Substitutions in an antibody Fv designed against a transcriptional regulator from Pseudomonadota

Target sequence: MSLNNVYQKAEETAAYLTVLANAKRIEIVCLLEDSEFSVGALADKVHLSQSALSQHLAKLRSQGLVATRRDGQTIYYRLACPLATRLLTMMQDDEQQLTH

Starting Fv, numbered sequentially along each chain: VH: QVQLQQSDAELVKPGASVKISCKASGYTFDNPEIHWVKQKPEQGLEWIGYIGIEIGNTKYNEKFKGKATLTADKSSSTAYMQLNSLTSEDSAVYFCKMGRRGYWGQGTTLTVSS VL: DIVMTQSQKFMSTSLGNRVSVTCKASQNVNGWVAWFQQKPGQSPKTLIYSLNIRHSGVPDRFTGSGSGTDFTLTINNVQSEDLAEYFCQQSYDYPWTFGGGTKLEIK

Predicted complex (target, then binder):
């Protein structure tokens, strides 16, 4: 998704943000920020069954937030849209300013 | 602060193997990806592949399959790149780099000379 | 493989000027573009990642921009220490690939 199109696609932007409005999906995005993970490894880190995680990943995939690659029998997930990185960076910067 | 400390320069003969290390410290990522990059003098940068230190997952540039083998030691937060069957074309500076944000090591110069 | 093209290998400018280093991708890379600075005899230093996020400690006179296949590193108020080579990189799809570099000279 191109960031230049955000205002032209208000309904799509709202759907995108709605998918991020979930604590587990934010946790998943944070883990994927600079690393890719298999479903099994990611499920362990976020303390979910693989089936519950797969439902979250499907929602993230539907909005282009994550992408996959296959390596043999293993599927890896990686962050696909840099907007999530920028949002997380903004949230961290604001928290640091508030502590002073 | 993230730091990547690479092993010292190597002078080796053709046909030999070498193992270059990259020790990571100061990071907070759960599975830091260490990417390896080759730079020959007056030339550009080539991506070799990566290894995730905690999980051991890898991806190789097809150009370097068979030439490079990536491993990691989780307990020491160290990634390794072994280069096999060395030729003069392998003479370069090799960098390790952490993730998309690109915290860079200082580089390891490899000279392959008969 | 995604090709990253920096069409100008050399650029010259004067202190205080604004310079733009360009990079073109052979396909859409969804803004997964980084810019690195490399001074002679040194390792690369990350200036910008994820299209337009400045890396820690990078002055705000460095900015990244672009969309689709066209990306730009802008250096405002060029300083003498900006004498370096600049590389773009995509991290959208494997293998990750770099531009050929642009050497900035300050006259």
């Amino acid at each position: 998704m191109s960031l230049n199109n955000v205002y032209q696609k208000a309904e799509e932007t709202a759907a995108y943000l709605t998918v991020l409005a979930n604590a587990k999906r934010i946790e998943i995005v944070c883990l994927l920020e600079d690393s890719e993970f298999s479903v099994g490894a990611l499920a362990d880190k976020v303390h979910l069954s693989q089936s519950a995680l797969s439902q979250h990943l499907a929602k993230l995939r539907s909005q282009g937030l994550v992408a996959t690659r296959r390596d043999g029998q293993t599927i890896y997930y990686r962050l696909a849209c840099p907007l999530a990185t920028r949002l997380l960076t903004m949230m961290q910067d604001d928290e640091q300013q508030l502590t002073h | 602060q993230v730091q990547l400390q690479q092993s010292d320069a190597e002078l080796v003969k053709p046909g030999a193997s070498v193992k270059i290390s990259c020790k990571a410290s100061g990071y907070t990522f759960d599975n830091p990806e260490i990417h390896w990059v080759k730079q020959k003098p007056e030339q550009g940068l080539e991506w070799i592949g990566y290894i995730g230190i905690e999980i051991g997952n890898t991806k190789y540039n097809e150009k370097f399959k068979g030439k490079a083998t990536l491993t990691a030691d989780k307990s020491s937060s160290t990634a390794y790149m072994q280069l096999n069957s060395l030729t003069s074309e392998d003479s370069a500076v090799y960098f390790c780099k952490m993730g998309r944000r690109g915290y860079w090591g200082q580089g390891t110069t490899l000279t392959v000379s008969s | 493989d995604i090709v990253m093209t920096q069409s100008q290998k050399f650029m010259s400018t004067s202190l205080g000027n604004r310079v733009s280093v360009t990079c073109k991708a052979s396909q859409n890379v969804n803004g997964w573009v980084a810019w690195f600075q490399q001074k002679p005899g040194q390792s690369p230093k990350t200036l910008i990642y994820s299209l337009n996020i400045r890396h820690s400690g990078v002055p705000d006179r460095f900015t990244g921009s672009g969309s689709g296949t066209d990306f730009t590193l802008t250096i405002n108020n060029v300083q003498s220490e900006d004498l370096a080579e600049y590389f773009c990189q995509q991290s959208y799809d494997y293998p990750w690939t770099f531009g050929g570099g642009t050497k900035l000279e300050i006259k």

All structures and effects described here are computed, and none has been checked by experiment.

1. The first mutant combines heavy Glu33→Gln in CDR-H1 with light Gly31→Tyr in CDR-L1. Heavy Glu33 rests against target Ser35 and hydrogen-bonds to the backbone of target Glu36, despite their like charges, while light Gly31 only grazes target Pro82. The pair is predicted to be strongly deleterious, and the starting design remains the parent sequence. The mutant cannot be placed reliably on the target, so there are no contacts to interpret and neither substitution can be singled out.

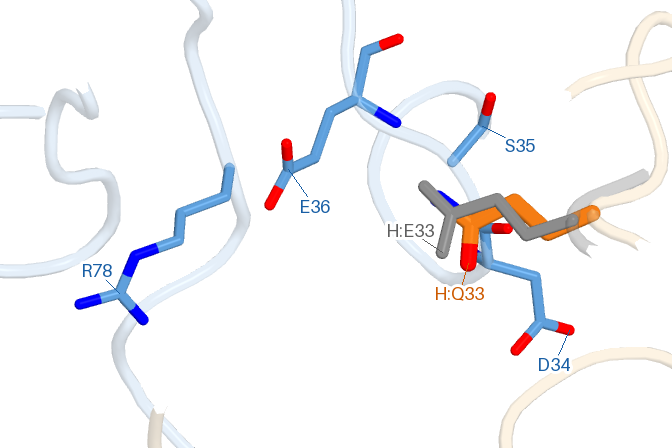
Heavy Glu33→Gln near target Asp34, Ser35, Glu36 and Arg78, with the old side chain gray, the new one orange and target residues blue. Dashes in these pictures mark polar contacts in a single prediction; the text follows the consensus of the predictions, so the two can differ.

2. Heavy Phe29→Lys replaces a CDR-H1 ring that lies against target Asp34. The predicted effect is neutral, and the substitution is not kept. Lysine maintains that contact and adds a salt bridge to target Glu33, which may only just make up for losing the ring.

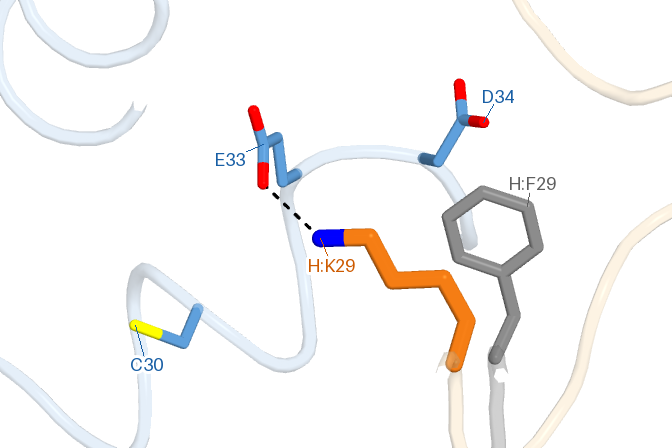
Heavy Phe29→Lys with target Cys30, Glu33 and Asp34.

3. In CDR-H3, heavy Arg100→Val removes a side chain that hydrogen-bonds to the backbone of target Leu79. This is predicted to be deleterious and is dropped. Valine merely brushes target Glu33 and Asp34, and probably suffers from offering neither a hydrogen-bond donor nor a positive charge beside these acids.

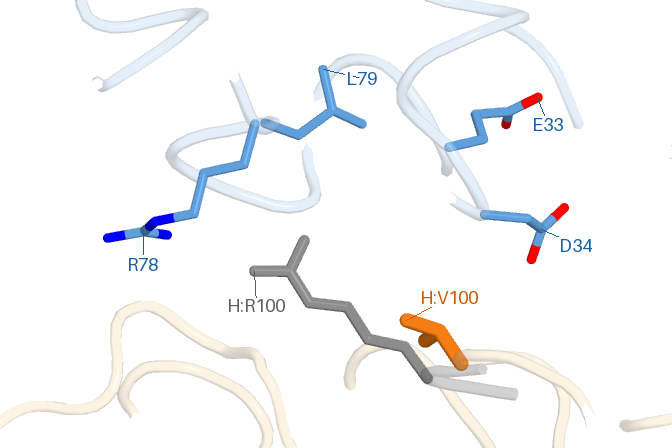
Heavy Arg100→Val with target Glu33, Asp34, Arg78 and Leu79.

4. Light Tyr94→Asp changes a CDR-L3 residue that leans on target Arg69. The mutant is predicted to be beneficial and becomes the parent sequence. The aspartate makes no persistent target contact, but the heavy chain adjusts: Tyr50 hydrogen-bonds to target Arg78, Asn57 hydrogen-bonds to target Glu36 and Glu54 pairs with target Lys45, while Ile55 leaves target Phe37. The gain therefore seems indirect.

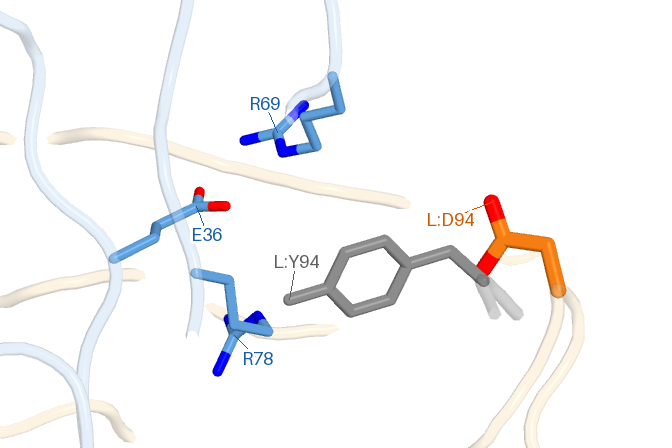
Light Tyr94→Asp with target Glu36, Arg69 and Arg78.

5. Heavy Phe29→Lys returns in the new parent sequence, where the ring still touches target Asp34. Here the prediction is deleterious, so phenylalanine stays. Lysine now forms its salt bridge with target Asp34. Heavy Arg100 shifts from target Leu79 to Glu33 and Asp34, heavy Arg101 stops packing against target Asp34, and heavy Tyr50 loses its bond to target Arg69. Lysine may be competing with the CDR-H3 arginines for the same acidic patch, at a cost that depends on the background.

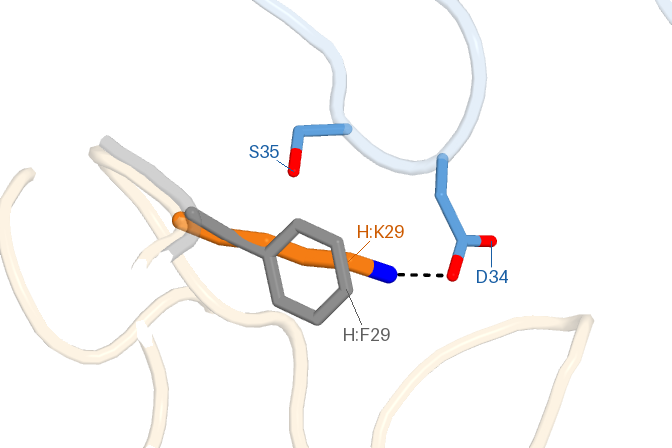
Heavy Phe29→Lys with target Asp34 and Ser35.

6. Heavy Tyr50→Phe deletes a CDR-H2 hydroxyl that hydrogen-bonds to target Glu36, Arg69 and Arg78. Its removal is predicted to be deleterious, and the parent sequence is unchanged. The ring still sits against target Glu36, but the hydrogen bonds vanish, as does the salt bridge from heavy Glu54 to target Lys45. This charged surface apparently favors a group that can both donate and accept hydrogen bonds.

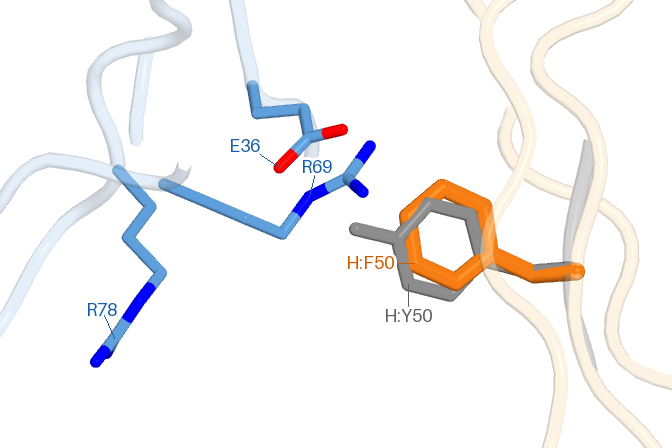
Heavy Tyr50→Phe with target Glu36, Arg69 and Arg78.

7. Heavy Asp30→Asn takes the charge off a CDR-H1 residue touching target Leu31 and Lys45. It comes out as neutral in the prediction and is not adopted. Asparagine only skims target Leu31, and heavy Glu54 replaces heavy Asn31 against target Phe37. The aspartate's contacts seem to contribute little in this background.

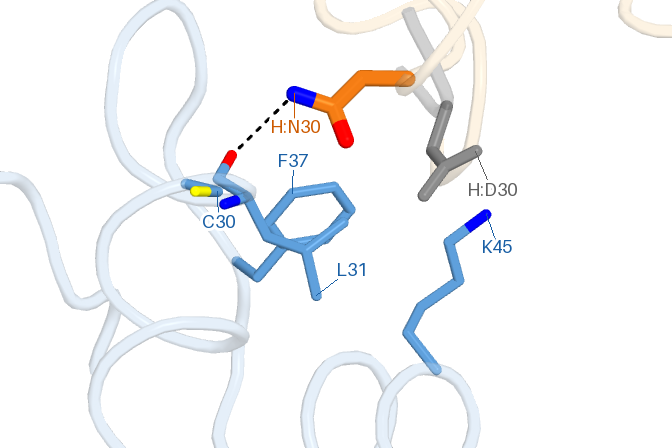
Heavy Asp30→Asn with target Cys30, Leu31, Phe37 and Lys45.

8. This mutant pairs heavy Asn31→Tyr in CDR-H1 with light Tyr49→Arg in the framework. Heavy Asn31 contacts target Phe37 and makes a backbone hydrogen bond with target Ser35, while light Tyr49 hardly reaches target Thr85. Together they are predicted to be beneficial, and both enter the parent sequence. The new tyrosine spreads across target Leu31, Phe37, Lys45 and His100, and the arginine forms salt bridges with target Glu33 and Asp94. Heavy Tyr27 and Thr28 also engage the target's C-terminal end around Leu98, although heavy Asp30 loses its earlier contacts and heavy Glu33 loses a salt bridge to target Arg78. A larger ring on a partly hydrophobic patch and a cation between acids are both plausible gains, but their shares cannot be separated.

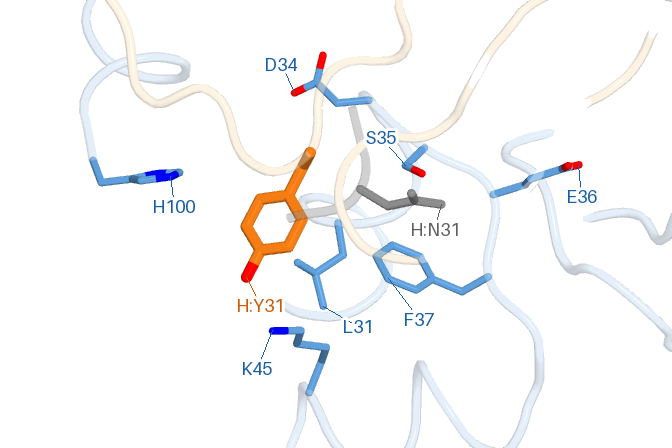
Heavy Asn31→Tyr with target Leu31, Asp34, Ser35, Glu36, Phe37, Lys45 and His100.

9. Light Ser50→Asp alters a CDR-L2 residue whose backbone hydrogen-bonds to target Arg86. A strongly deleterious effect is predicted, and serine is retained. The backbone bond survives and aspartate presses against target Pro82, but heavy Tyr27 and Thr28 let go of target Leu98 and His100. A carboxylate beside a nonpolar proline may be costly, though the local contacts do not explain those distant losses.

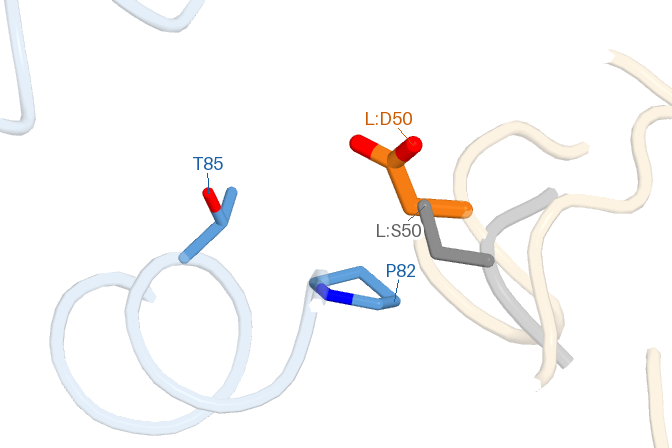
Light Ser50→Asp with target Pro82 and Thr85.

10. Heavy Lys59→Asn in CDR-H2 comes with light Asn30→Lys in CDR-L1. The original lysine lies against target Arg69, like charge beside like, and the original asparagine hydrogen-bonds to the backbone of target Ala80. The combination is predicted to be deleterious and is set aside. Heavy Asn59 still touches target Arg69, but light Lys30 only glances off target Pro82. Heavy Pro32 and Tyr103 lose target Leu98, while heavy Asp30 gains a salt bridge to target Lys45. The lost bond to Ala80 may outweigh any relief of repulsion.

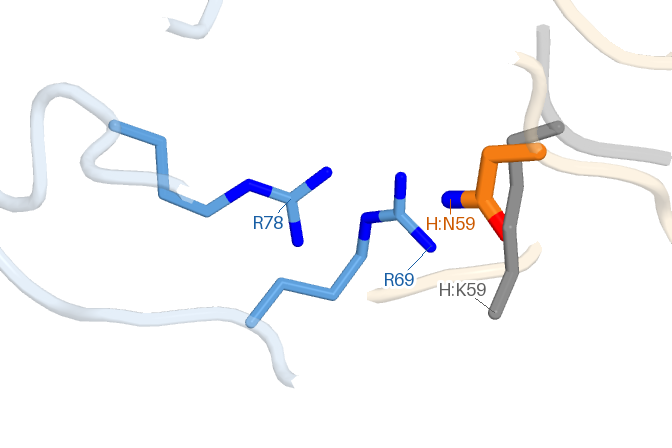
Heavy Lys59→Asn with target Arg69 and Arg78.

11. Light Asn30→Asp, on its own, changes the residue bonded to the backbone of target Ala80. It is predicted to be deleterious, so asparagine stays. Aspartate loses the bond and makes only marginal contact with target Pro82. Since the two side chains are nearly the same shape, the likely requirement is the amide, which can donate a hydrogen bond to a backbone carbonyl.

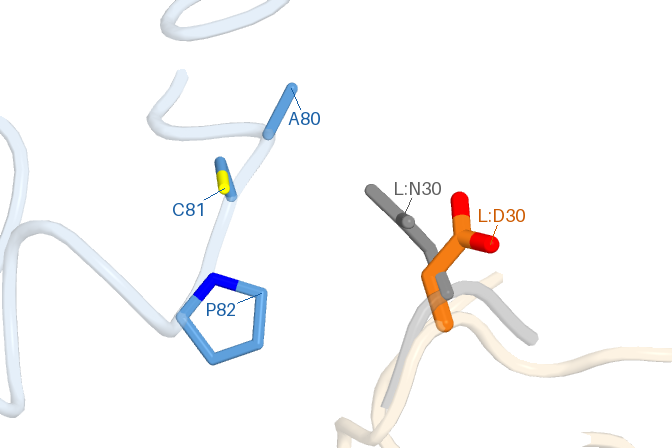
Light Asn30→Asp with target Ala80, Cys81 and Pro82.

12. Heavy Lys59→Arg swaps one cation for another against target Arg69. The mutant is predicted to be neutral, leaving the parent sequence as it is. Arginine keeps both the contact and the like-charge pairing, and heavy Tyr50 loses its bond to target Arg69 with no evident penalty. Either long basic side chain seems tolerable here.

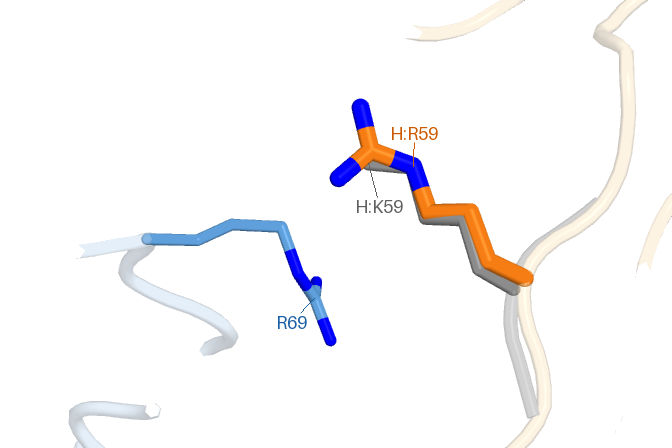
Heavy Lys59→Arg with target Arg69.

13. Heavy Asp30→Pro is combined with heavy Tyr103→Asn in CDR-H3. The aspartate currently hydrogen-bonds to target His100, and the tyrosine lies across target Asp94 and Leu98. This pair is predicted to be strongly deleterious and is discarded. Proline meets target Leu31 and Phe37, but the new asparagine has no lasting target contact, and heavy Tyr27 and Thr28 detach from target Leu98 and His100. Heavy Thr58 and Arg100 regain bonds to target Arg69 and Leu79, respectively. Losing hold of the target's C-terminal helix probably dominates, and either substitution could contribute.

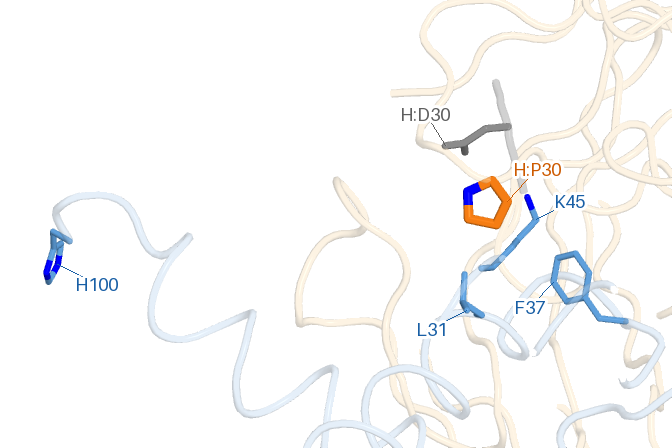
Heavy Asp30→Pro with target Leu31, Phe37, Lys45 and His100.

14. Light Asp94→Phe replaces the CDR-L3 aspartate, which by now forms a salt bridge with target Arg78. The prediction is beneficial, and this mutant becomes the parent sequence. Phenylalanine settles against target Glu36 and Arg69. Heavy Asp30 trades target His100 for a salt bridge to Lys45, heavy Tyr31 reaches target Asp34 and heavy Ile55 reaches target Ala41, while heavy Thr28 disengages. Ring contact with arginine may help, but tyrosine also offered it and fared worse than aspartate in an earlier background. The missing hydroxyl or the fit of the surrounding interface could account for the difference.

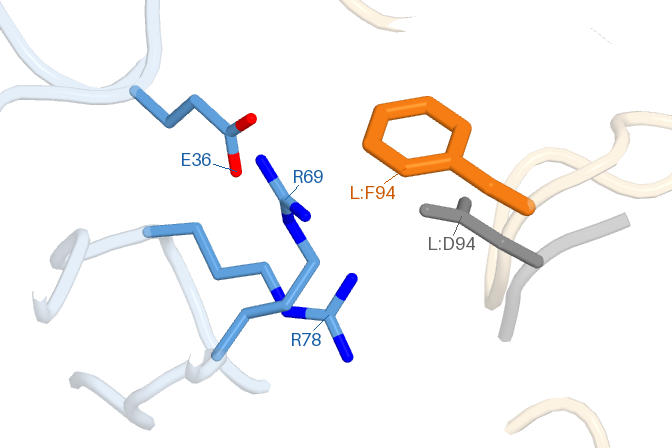
Light Asp94→Phe with target Glu36, Arg69 and Arg78.

15. Heavy Arg101→Lys in CDR-H3 accompanies light Asn30→Gly. The arginine forms salt bridges with target Asp34 and Asp94, hydrogen-bonds to target Gln97 and touches target Leu98. The asparagine bonds to target Ala80 and contacts target Cys81. The mutant is predicted to be strongly deleterious, and neither substitution is kept. Lysine retains only target Asp34, without a salt bridge, and glycine scarcely meets target Pro82. Heavy Val2, Tyr27 and Pro32 lose contacts too. Lysine probably cannot span several partners as a guanidinium group does, but the lost Ala80 bond may share the blame.

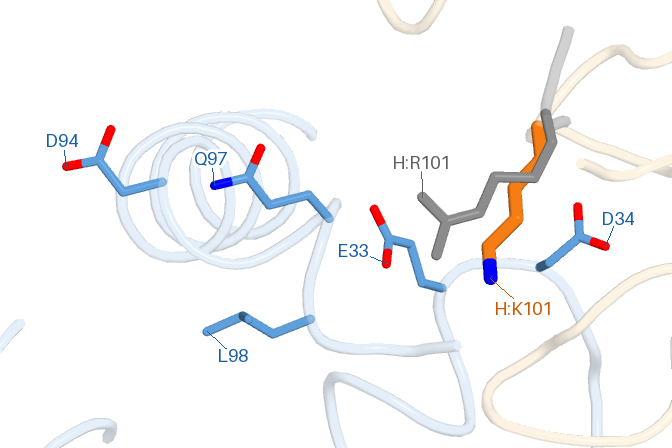
Heavy Arg101→Lys with target Glu33, Asp34, Asp94, Gln97 and Leu98.

16. Heavy Glu33→Asp is paired with heavy Lys59→His. The glutamate touches target Ser35 and bonds to the backbones of target Asp34 and Glu36, while the lysine sits near target Arg69. A deleterious effect is predicted, so the parent sequence stands. Aspartate keeps the bond to target Asp34 and adds one to Ser35, but no longer reaches Glu36, and histidine rests on target Arg69. Heavy Tyr31 gains a bond to target Lys45, while heavy Val2, Asp30 and Glu54 lose contacts. The shorter acid may be responsible, though histidine cannot be excluded.

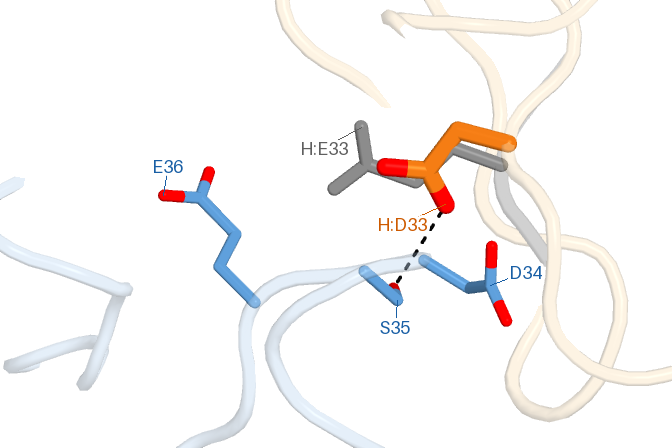
Heavy Glu33→Asp with target Asp34, Ser35 and Glu36.

17. Heavy Glu33→Tyr comes with light Arg49→His. The glutamate lies along target residues 34 to 36, and the arginine bridges target Glu33 and Asp94. These substitutions are predicted to be strongly deleterious and are not carried forward. The Fv shifts on the target, with tyrosine bonding to target Leu31 and Ser35 and histidine touching only target Thr89. Heavy Tyr31 moves toward target Glu27 and Cys30, and heavy Val2, Tyr27 and Asp30 lose their partners. Added bulk, lost salt bridges or both could drive the shift.

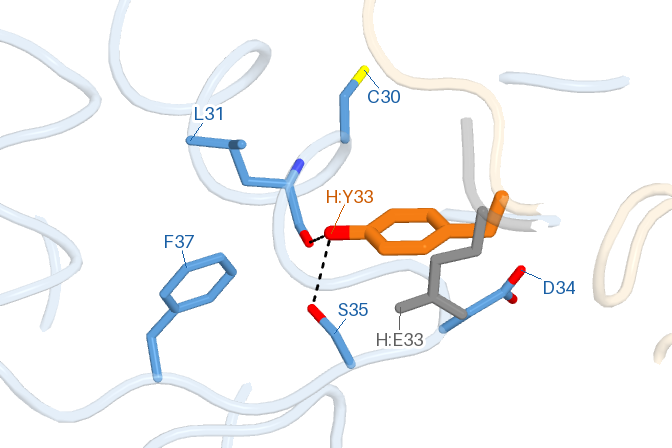
Heavy Glu33→Tyr with target Cys30, Leu31, Asp34, Ser35 and Phe37, with the old binder superimposed on the new pose.

The best design overall is mutant 14, which differs from the start by heavy Asn31→Tyr, light Tyr49→Arg and light Tyr94→Phe. It is predicted to be a large improvement, with a confidently modelled interface.

Final sequence: VH: QVQLQQSDAELVKPGASVKISCKASGYTFDYPEIHWVKQKPEQGLEWIGYIGIEIGNTKYNEKFKGKATLTADKSSSTAYMQLNSLTSEDSAVYFCKMGRRGYWGQGTTLTVSS VL: DIVMTQSQKFMSTSLGNRVSVTCKASQNVNGWVAWFQQKPGQSPKTLIRSLNIRHSGVPDRFTGSGSGTDFTLTINNVQSEDLAEYFCQQSYDFPWTFGGGTKLEIK

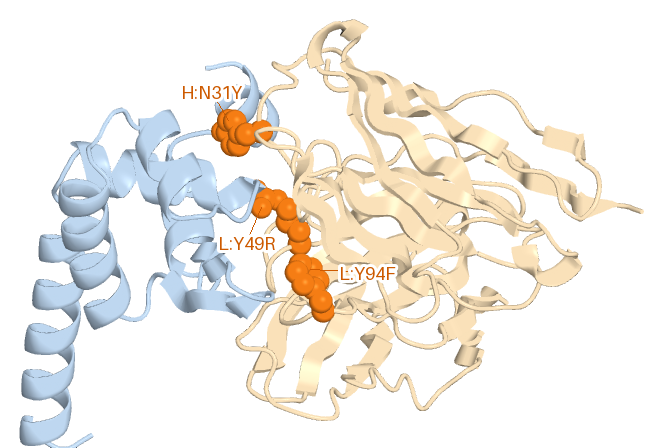
The final complex, with the target pale blue, the binder pale orange and side chains that differ from the start as orange spheres.

For this target, the predictions favor arginines at heavy 101 and light 49 facing the acidic patch of target Glu33, Asp34 and Asp94. They favor aromatic rings at heavy 31 over target Leu31 and Phe37, at heavy 27 and 103 against target Leu98, and phenylalanine at light 94 beside target Arg69. Apart from light 94, support for these comes from contacts and paired substitutions. Single substitutions support the tyrosine hydroxyl at heavy 50 near target Glu36, the asparagine amide at light 30 for target Ala80, serine at light 50 and arginine at heavy 100. Light Trp32 covers target Leu79 to Pro82 but is untested. Glutamate looks safest at heavy 33, although it is never changed alone.

The predictions argue against aspartate at light 30 or 50, an extra lysine at heavy 29, and changes that loosen the hold on the target's C-terminal helix. A new salt bridge is not enough by itself, and should be weighed against what the rest of the interface gives up.